# A minibinder interface on the amidase effector Tae4

A phenylalanine in a loop of Tae4, an amidase effector of the type VI secretion system, lies against two helices of the 84-residue minibinder studied here. Around it, the site takes in further loops and a helical patch.

Target sequence: MKPGYLMLKSNHYSSEFTNPSYVSSEKLYNEIGYDINDLIKQNAGYANTCATRMSLALIKSGVNFDGRLKIKDGTYKNRFVEPGAKLLADQLIKPTVFGRPLMFNRPSTVPTELKDKKGVVFFWKIDGYDGGHIDLIESSTSTFLCNSHCYFACKEVWFWALS

Starting binder sequence: NLTEEEKERIVLDFVASQVRLVLKAMPKEKEKLEKALKIIEESKTLDEGLKKFKEYMESVDGGKPFPLKILYILFLQRVYAFNN

Co-folded model of the target and the binder:
């Protein structure tokens, strides 16, 4: 079952350092029992934390899914985060998690299609970067605010509406 | 009241902190990461820094390049956030 938007947002650490909900990458990984330096040494991709932030927010909001990184410490010890944005989005597609998102192959239409909506957004194949970003998004009037960053310059946008 | 230049410097300094995080973790990439760090430290604007970082990244790795590609994406994130 999908969580409420406000519950999920209250558990989501922004990666934007000017946001009141910002938590540094070091503190994020410390909370789940890791030294981010050790993780980056294994794979520099761990420096991009959007999927870990969303994973932890989902776990704190009672959502069950599979992931590749075991939480070693804290309240959610032995649960799994998914550090890869595309792999996390693939977990959310499952009917037992969130189910099928709205999918947009023309990101220029997204501002019109998502007017007055809020939920989880996944930006895939971001221009200049062969990967993705997963985040919270809310719209008021005709503006969009992601909790960390919005990347409408991409090939695909996936969206799961939340109440 | 911060000037536009001061606001951009704060953001550039944050990006530099992310480069230092990766530099600490990946000492075998030291020469590339220190050069990328100098680009950020010497740039006066985000657009200048992002452009020079991209040019440097492409010159050394042909676009195939952990850790510089990941750091470039993080830098790009900050430029998008600052402009929006």
């Amino acid at each position: 079952m999908k969580p409420g938007y406000l519950m999920l947002k209250s558990n989501h650490y922004s990666s934007e350092f000017t946001n009141p909900s910002y938590v540094s990458s070091e503190k994020l990984y410390n909370e789940i029992g890791y030294d981010i330096n050790d993780l980056i040494k294994q794979n520099a991709g761990y420096a991009n934390t959007c999927a870990t932030r969303m994973s932890l927010a989902l776990i704190k909001s009672g959502v069950n899914f599979d992931g590749r990184l075991k939480i070693k410490d804290g309240t959610y010890k032995n649960r799994f985060v998914e550090p890869g944005a595309k792999l996390l989005a693939d977990q959310l597609i499952k009917p037992t998690v969130f189910g099928r998102p709205l999918m947009f192959n023309r990101p220029s239409t997204v501002p019109t299609e998502l007017k007055d909506k809020k939920g989880v957004v996944f930006f895939w194949k971001i221009d200049g970067y062969d990967g993705g970003h997963i985040d919270l998004i809310e719209s008021s009037t005709s503006t969009f605010l992601c909790n960390s960053h919005c990347y409408f310059a991409c090939k695909e946008v996936w969206f799961w509406a939340l109440s | 009241n911060l000037t536009e230049e001061e606001k951009e410097r704060i953001v550039l300094d944050f990006v530099a902190s992310q480069v230092r995080l990766v530099l600490k973790a990946m000492p075998k990439e030291k020469e590339k990461l220190e050069k990328a760090l100098k680009i950020i430290e010497e740039s006066k604007t985000l657009d200048e820094g992002l452009k020079k970082f991209k040019e440097y990244m492409e010159s050394v790795d042909g676009g195939k390049p952990f850790p510089l590609k990941i750091l470039y994406i993080l830098f790009l994130q900050r430029v998008y956030a600052f402009n929006n």

All structures are predicted, and every effect on binding is a computational judgment of the modelled interface, not a measurement. Each round mutates the running best, which at first is the starting binder.

## Helices 1 and 4 and the loop before helix 4

Round 1 combines V22R, I73T and A81Y, which together are predicted to impair binding severely. Beforehand, binder V22 in helix 1 rests on target I40, while in helix 4, I73 lies on target Y129 and A81 grazes target E16 and H149. The variant cannot be placed reliably on the target. Making two hydrophobic contact residues polar may be costly, but no single mutation can be blamed.

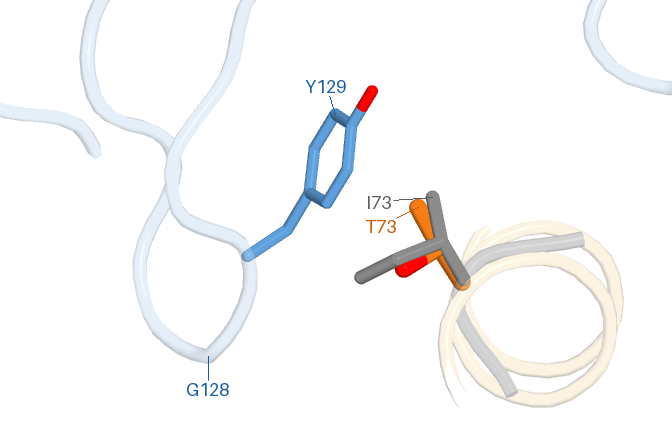
I73T near target G128 and Y129, with the variant laid onto the earlier pose and, as in all close-ups, the old side chain gray, the new one orange and target residues blue. Only one of the repeated predictions is pictured each time, with dashes for its possible hydrogen bonds; a bond that most other predictions lack is treated as absent in the text.

In round 2, the binder bearing Y80F is expected to hold the target less well than the running best. Either ring at this helix 4 position lies against target Y151, so the contacts do not explain the cost of removing the hydroxyl.

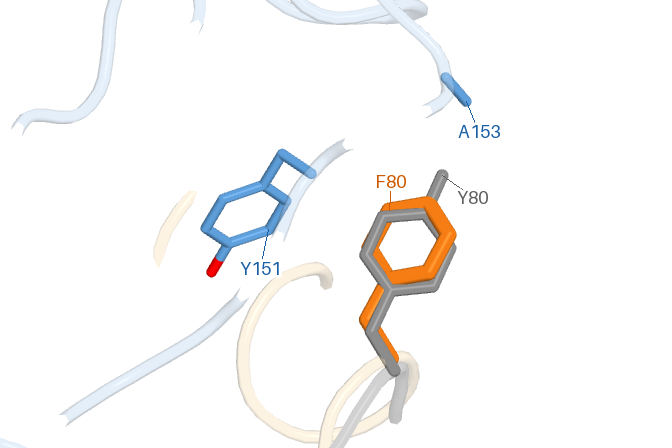
Y80F with target Y151 and A153.

Round 3 introduces P65S, which behaves in the model as a greatly improved binder and becomes the running best. Neither proline nor serine at this loop position touches the target steadily, but binder P67 gains a contact with target A44. Releasing proline's backbone constraint may let the start of helix 4 settle against the target.

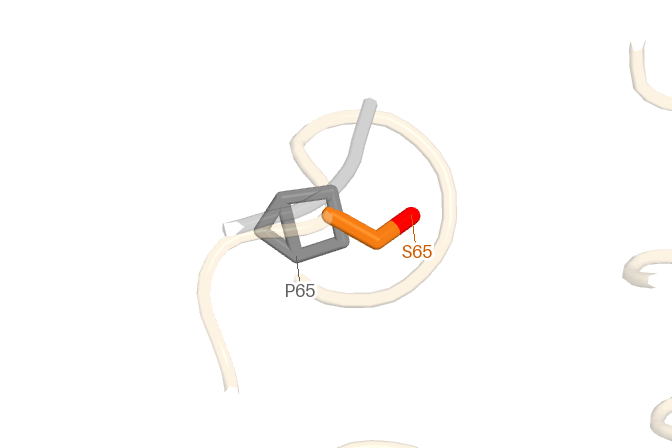
P65S, with no target residue close enough to be drawn.

Round 4 tries Y80F alongside the retained S65, and it is likely detrimental to binding. Here the tyrosine leans on target Y151, whereas the phenylalanine only brushes target C150. The hydroxyl may help position the ring, although no hydrogen bond is modelled for it.

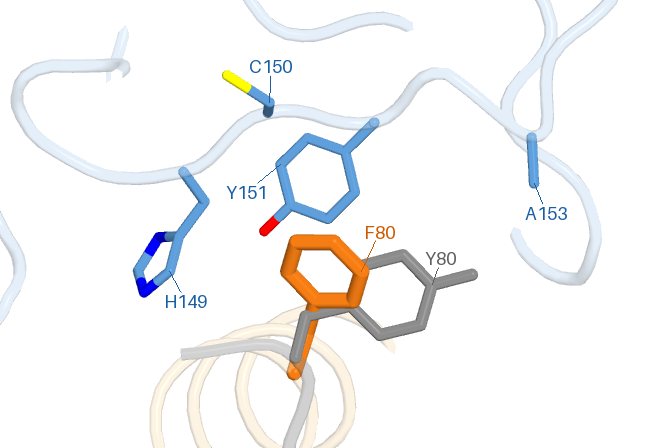
Y80F with target H149, C150, Y151 and A153.

If D47E, L76M and Y80F are introduced together, as in round 5, binding is predicted to weaken. Binder position 47, in helix 3, stays clear of the target, and M76 keeps the leucine's contact with target Y151. Binder Y72 gains target G128, but F80 again slips from target Y151 to the edge of C150. Y80F could account for the loss, given its effect alone.

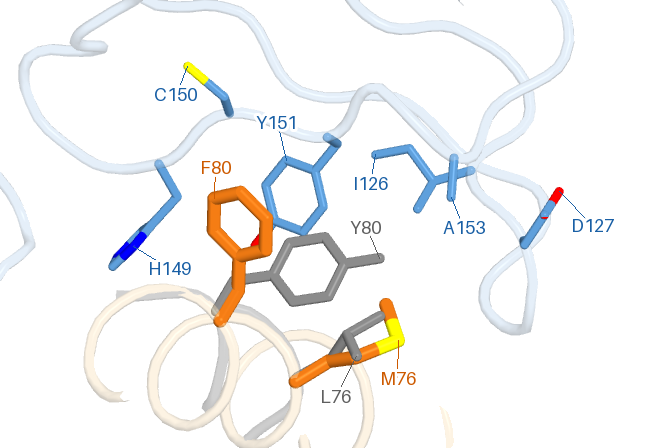
L76M and Y80F with target I126, D127, H149, C150, Y151 and A153.

## The target's helical patch

For the round 6 variant, F14N with V22I and A25Y, predicted affinity falls steeply. In helix 1 of the running best, F14 lies on target F17, V22 skims target I40 and A47, and A25 fits against target N37 and I40. No dependable pose emerges for the variant. Loss of an aromatic contact and crowding at the alanine site are both plausible causes.

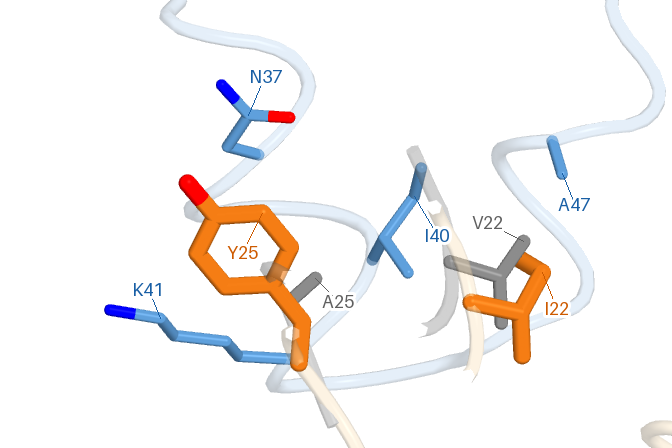
A25Y and V22I with target N37, I40, K41 and A47.

Swapped into the running best in round 7, I70V leaves predicted binding essentially unaltered and is not kept. The isoleucine in helix 4 reaches target G45, N48 and Y129, while the shorter valine sits on target A47. This position appears to accept either branched hydrophobic side chain.

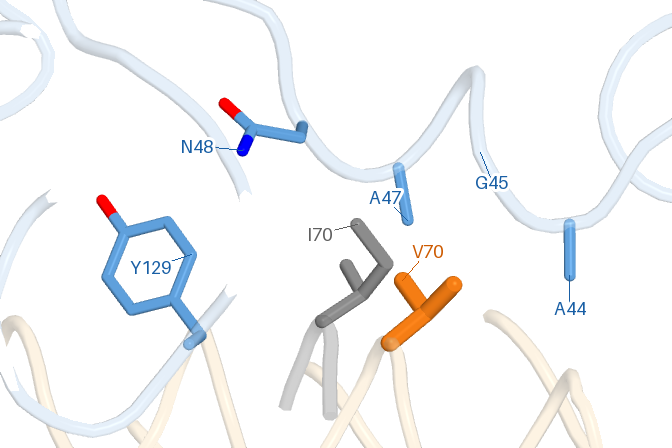
I70V with target A44, G45, A47, N48 and Y129.

In round 8, the binder bearing M26I is expected to bind about as well as the running best, which stays unchanged. The methionine, in the loop after helix 1, covers target I40 and A44, and isoleucine retains only I40. The extra reach seems dispensable.

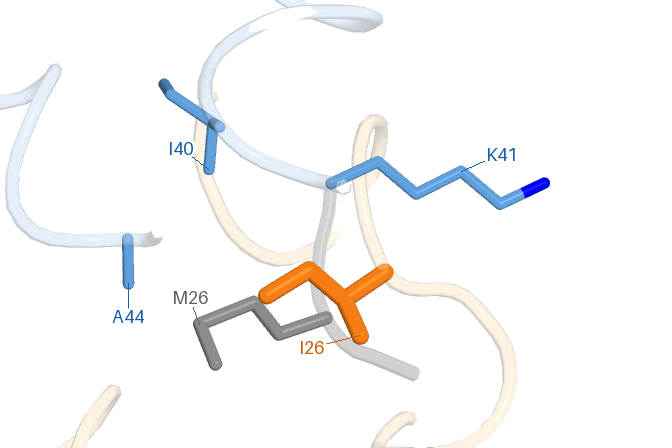
M26I with target I40, K41 and A44.

## The loops around target F17 and H149

Round 9 tests F14Y, which behaves in the model as a compromised binder. Both rings rest on target F17, so the contacts offer no clear cause. The added hydroxyl may be awkward to accommodate in a nonpolar contact.

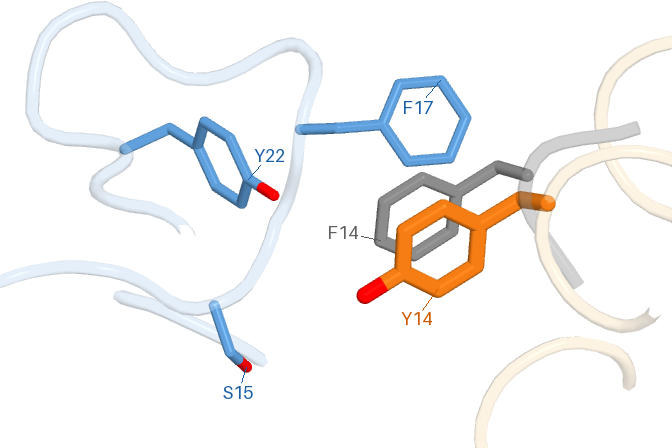
F14Y with target S15, F17 and Y22.

Q77D, in round 10, is likely to be strongly detrimental to binding. The glutamine in helix 4 lies against target H149 and hydrogen-bonds to it through backbone. Aspartate still touches that histidine and adds packing and a hydrogen bond with target Y151. The added contacts do not help, perhaps because a carboxylate is costly to bury near target E16 and D135.

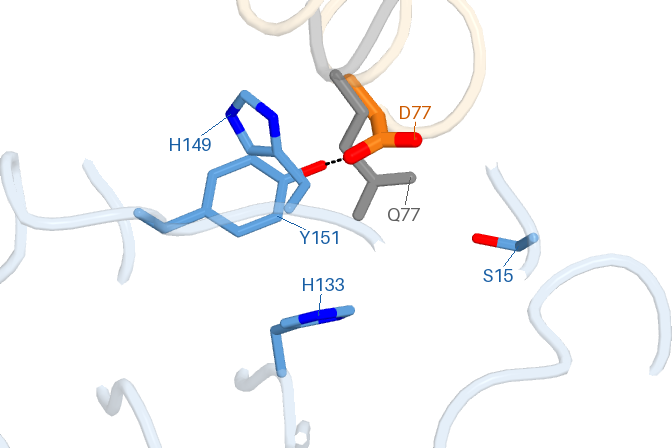
Q77D with target S15, H133, H149 and Y151.

If F66H, Q77D and Y80F enter together, as in round 11, binding is predicted to weaken sharply. Binder F66, early in helix 4, covers target A44 and G45, whereas histidine keeps A44 and hydrogen-bonds to target N43 and the G45 backbone. D77 bonds to target H149 and Y151, and F80 shifts from target Y151 to C150. Since Q77D and Y80F are each unfavorable alone, the effect of F66H remains unknown.

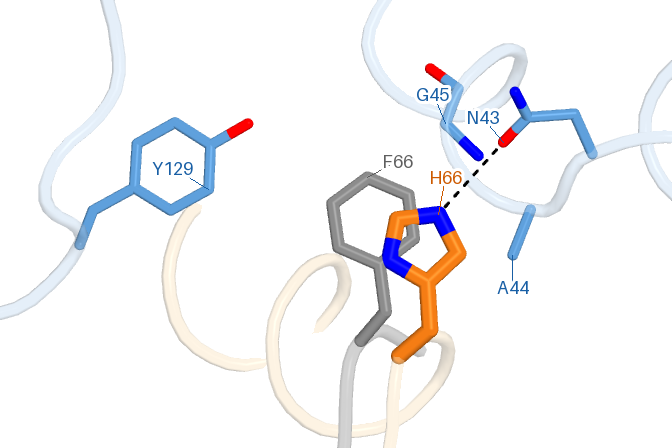
F66H with target N43, A44, G45 and Y129.

For the round 12 variant, R78Q with A81N and N83K in helix 4, predicted affinity rises, and all three mutations are carried forward. Binder Q78 replaces the arginine's salt bridge to target E16 with a hydrogen bond and stays against target F17. Where alanine made only glancing contact, N81 hydrogen-bonds to target E16, H149 and the S148 backbone. Position 83 has no steady contact before or after, and binder Q77 gains a bond to target Y151. Amides, which both donate and accept hydrogen bonds, may suit these polar loops, but no mutation is isolated.

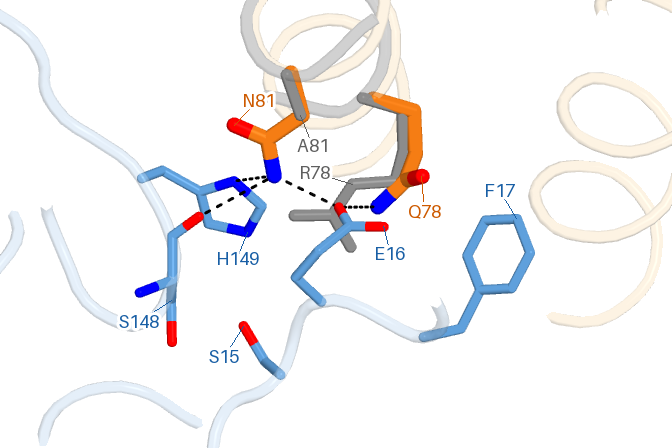
R78Q and A81N with target S15, E16, F17, S148 and H149.

Placed in the running best in round 13, Q77Y boosts predicted binding and is retained. Glutamine bonds to target H149 and Y151, while tyrosine lies among target S15, E16, H133 and F152 and hydrogen-bonds to target D135. The long ring thus reaches the target's strands, plausibly filling space that glutamine leaves open. Elsewhere, binder F14 gains target Y22 and binder I70 gains target A47 and N48. Binder V22 leaves target I40, and binder Q78 gives up its bond to target E16 and its packing on F17.

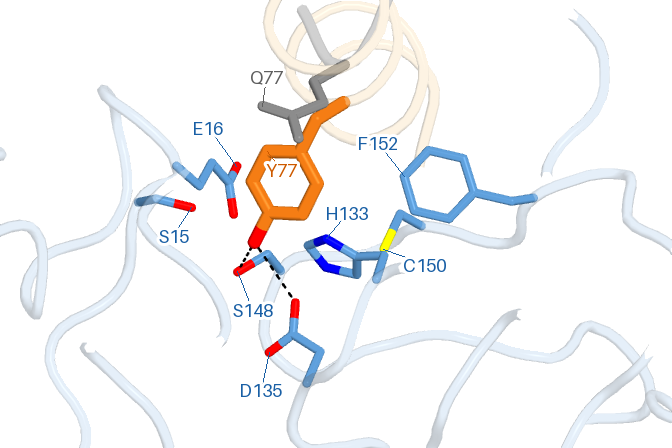
Q77Y with target S15, E16, H133, D135, S148, C150 and F152.

## The aromatic contacts and their neighbors

In round 14, the binder bearing F14E, L21I and Y72E is expected to bind far worse than the running best. Beforehand, binder F14 meets target F17 and Y22, L21 meets target I36 and I40, and Y72 covers target G128. The variant has no trustworthy pose. Exchanging two rings for carboxylates is a likely cause, though the mutations cannot be separated.

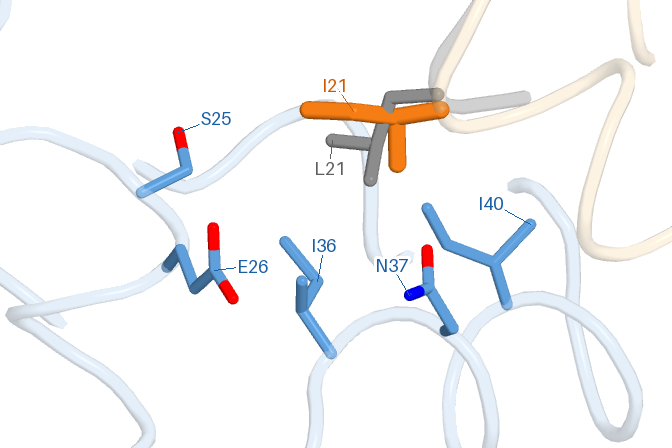
L21I with target S25, E26, I36, N37 and I40.

Round 15 makes Y77M, which behaves in the model as a severely compromised binder. Methionine touches target S15 and H149 but loses the tyrosine's contacts with target E16, H133, F152 and D135. Binder Q78 also loses its bonds to the target backbone, and binder Y80 leaves target Y151. A flexible hydrophobic chain apparently cannot replace the rigid ring and its polar tip.

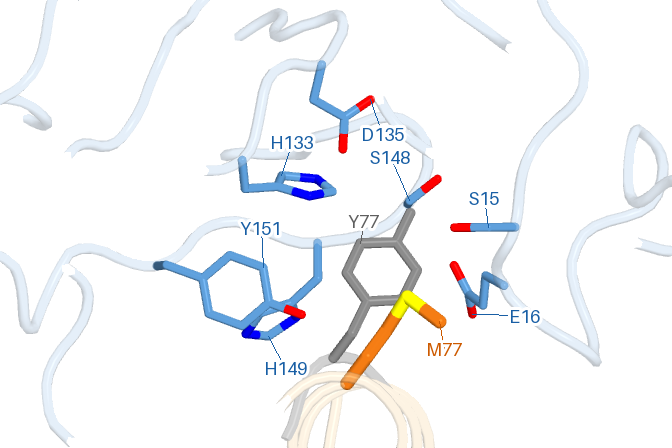
Y77M with target S15, E16, H133, D135, S148, H149 and Y151.

F14L, in round 16, is likely to be very harmful to binding. Leucine keeps target F17 but not Y22. Despite a few new contacts along helix 4, binder I10 loses target F17 and binder Y77 loses its bond to target D135. Taken with F14Y, this suggests that the position needs a ring without a polar tip.

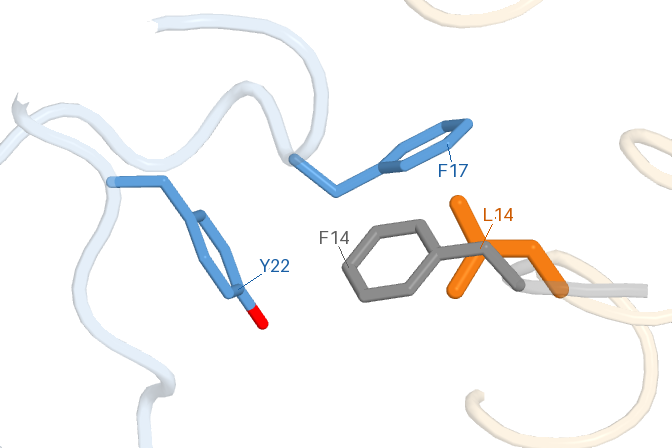
F14L with target F17 and Y22.

If Q78N is introduced, as in round 17, binding is predicted to stay about the same, so Q78 remains. Glutamine hydrogen-bonds to the backbone of target S15 and F17, whereas the shorter asparagine scarcely reaches F17. Binder Y77 also loses its bond to target D135. New contacts from binder V11, K69 and I73, to target F17, Y129 and Y151 respectively, may compensate, and none of the lost bonds appears indispensable.

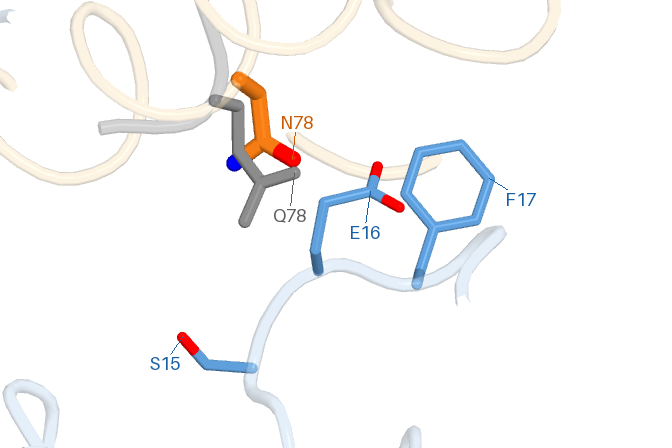
Q78N with target S15, E16 and F17.

For the Y72L variant of round 18, predicted affinity drops markedly. The tyrosine in helix 4 lies over target G128, which leucine only grazes. Binder Y77 shifts its contacts, binder F14 loses target Y22, and binder I70 loses target N48. Glycine leaves the backbone uncovered, and a flat ring probably fits over it better than a branched chain.

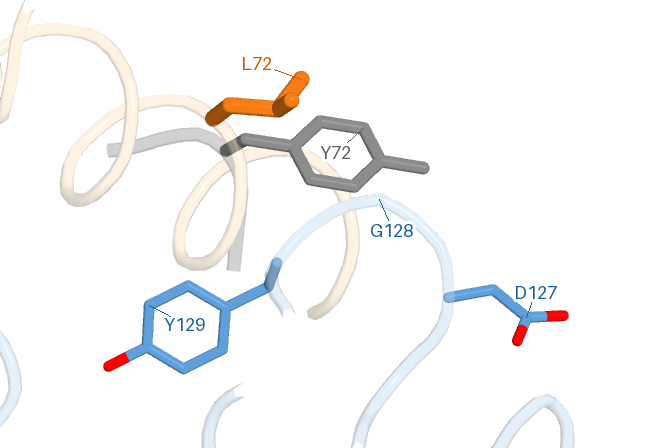
Y72L with target D127, G128 and Y129.

## The interface as a whole

The overall best design is the round 13 binder, carrying P65S, Q77Y, R78Q, A81N and N83K. Its interface is modelled with confidence, and it is predicted to bind far better than the starting binder.

Final binder sequence: NLTEEEKERIVLDFVASQVRLVLKAMPKEKEKLEKALKIIEESKTLDEGLKKFKEYMESVDGGKSFPLKILYILFLYQVYNFKN

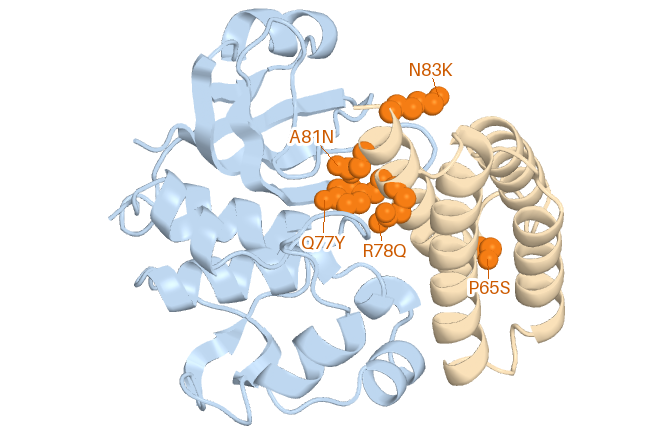
The final complex, with the target pale blue, the binder pale orange and side chains that differ from the start as orange spheres.

The predictions favor four aromatic residues on the binder: phenylalanine at 14 against target F17 and Y22, tyrosine at 72 over target G128, tyrosine at 77 reaching target H133 and D135, and tyrosine at 80 beside target C150, Y151 and F152. They also favor serine over proline at binder position 65, although it has no steady target contact.

Binder L21, A25, M26, F66 and I70 provide hydrophobic cover for the target's helical patch, with conservative mutations tolerated at 26 and 70. Near target E16, amides at binder positions 78 and 81 look suitable, though they are favored only jointly with K83. The predictions argue against leucine at binder positions 14 and 72, tyrosine at 14, aspartate or methionine at 77, and phenylalanine at 80, even where the replacement brings new contacts.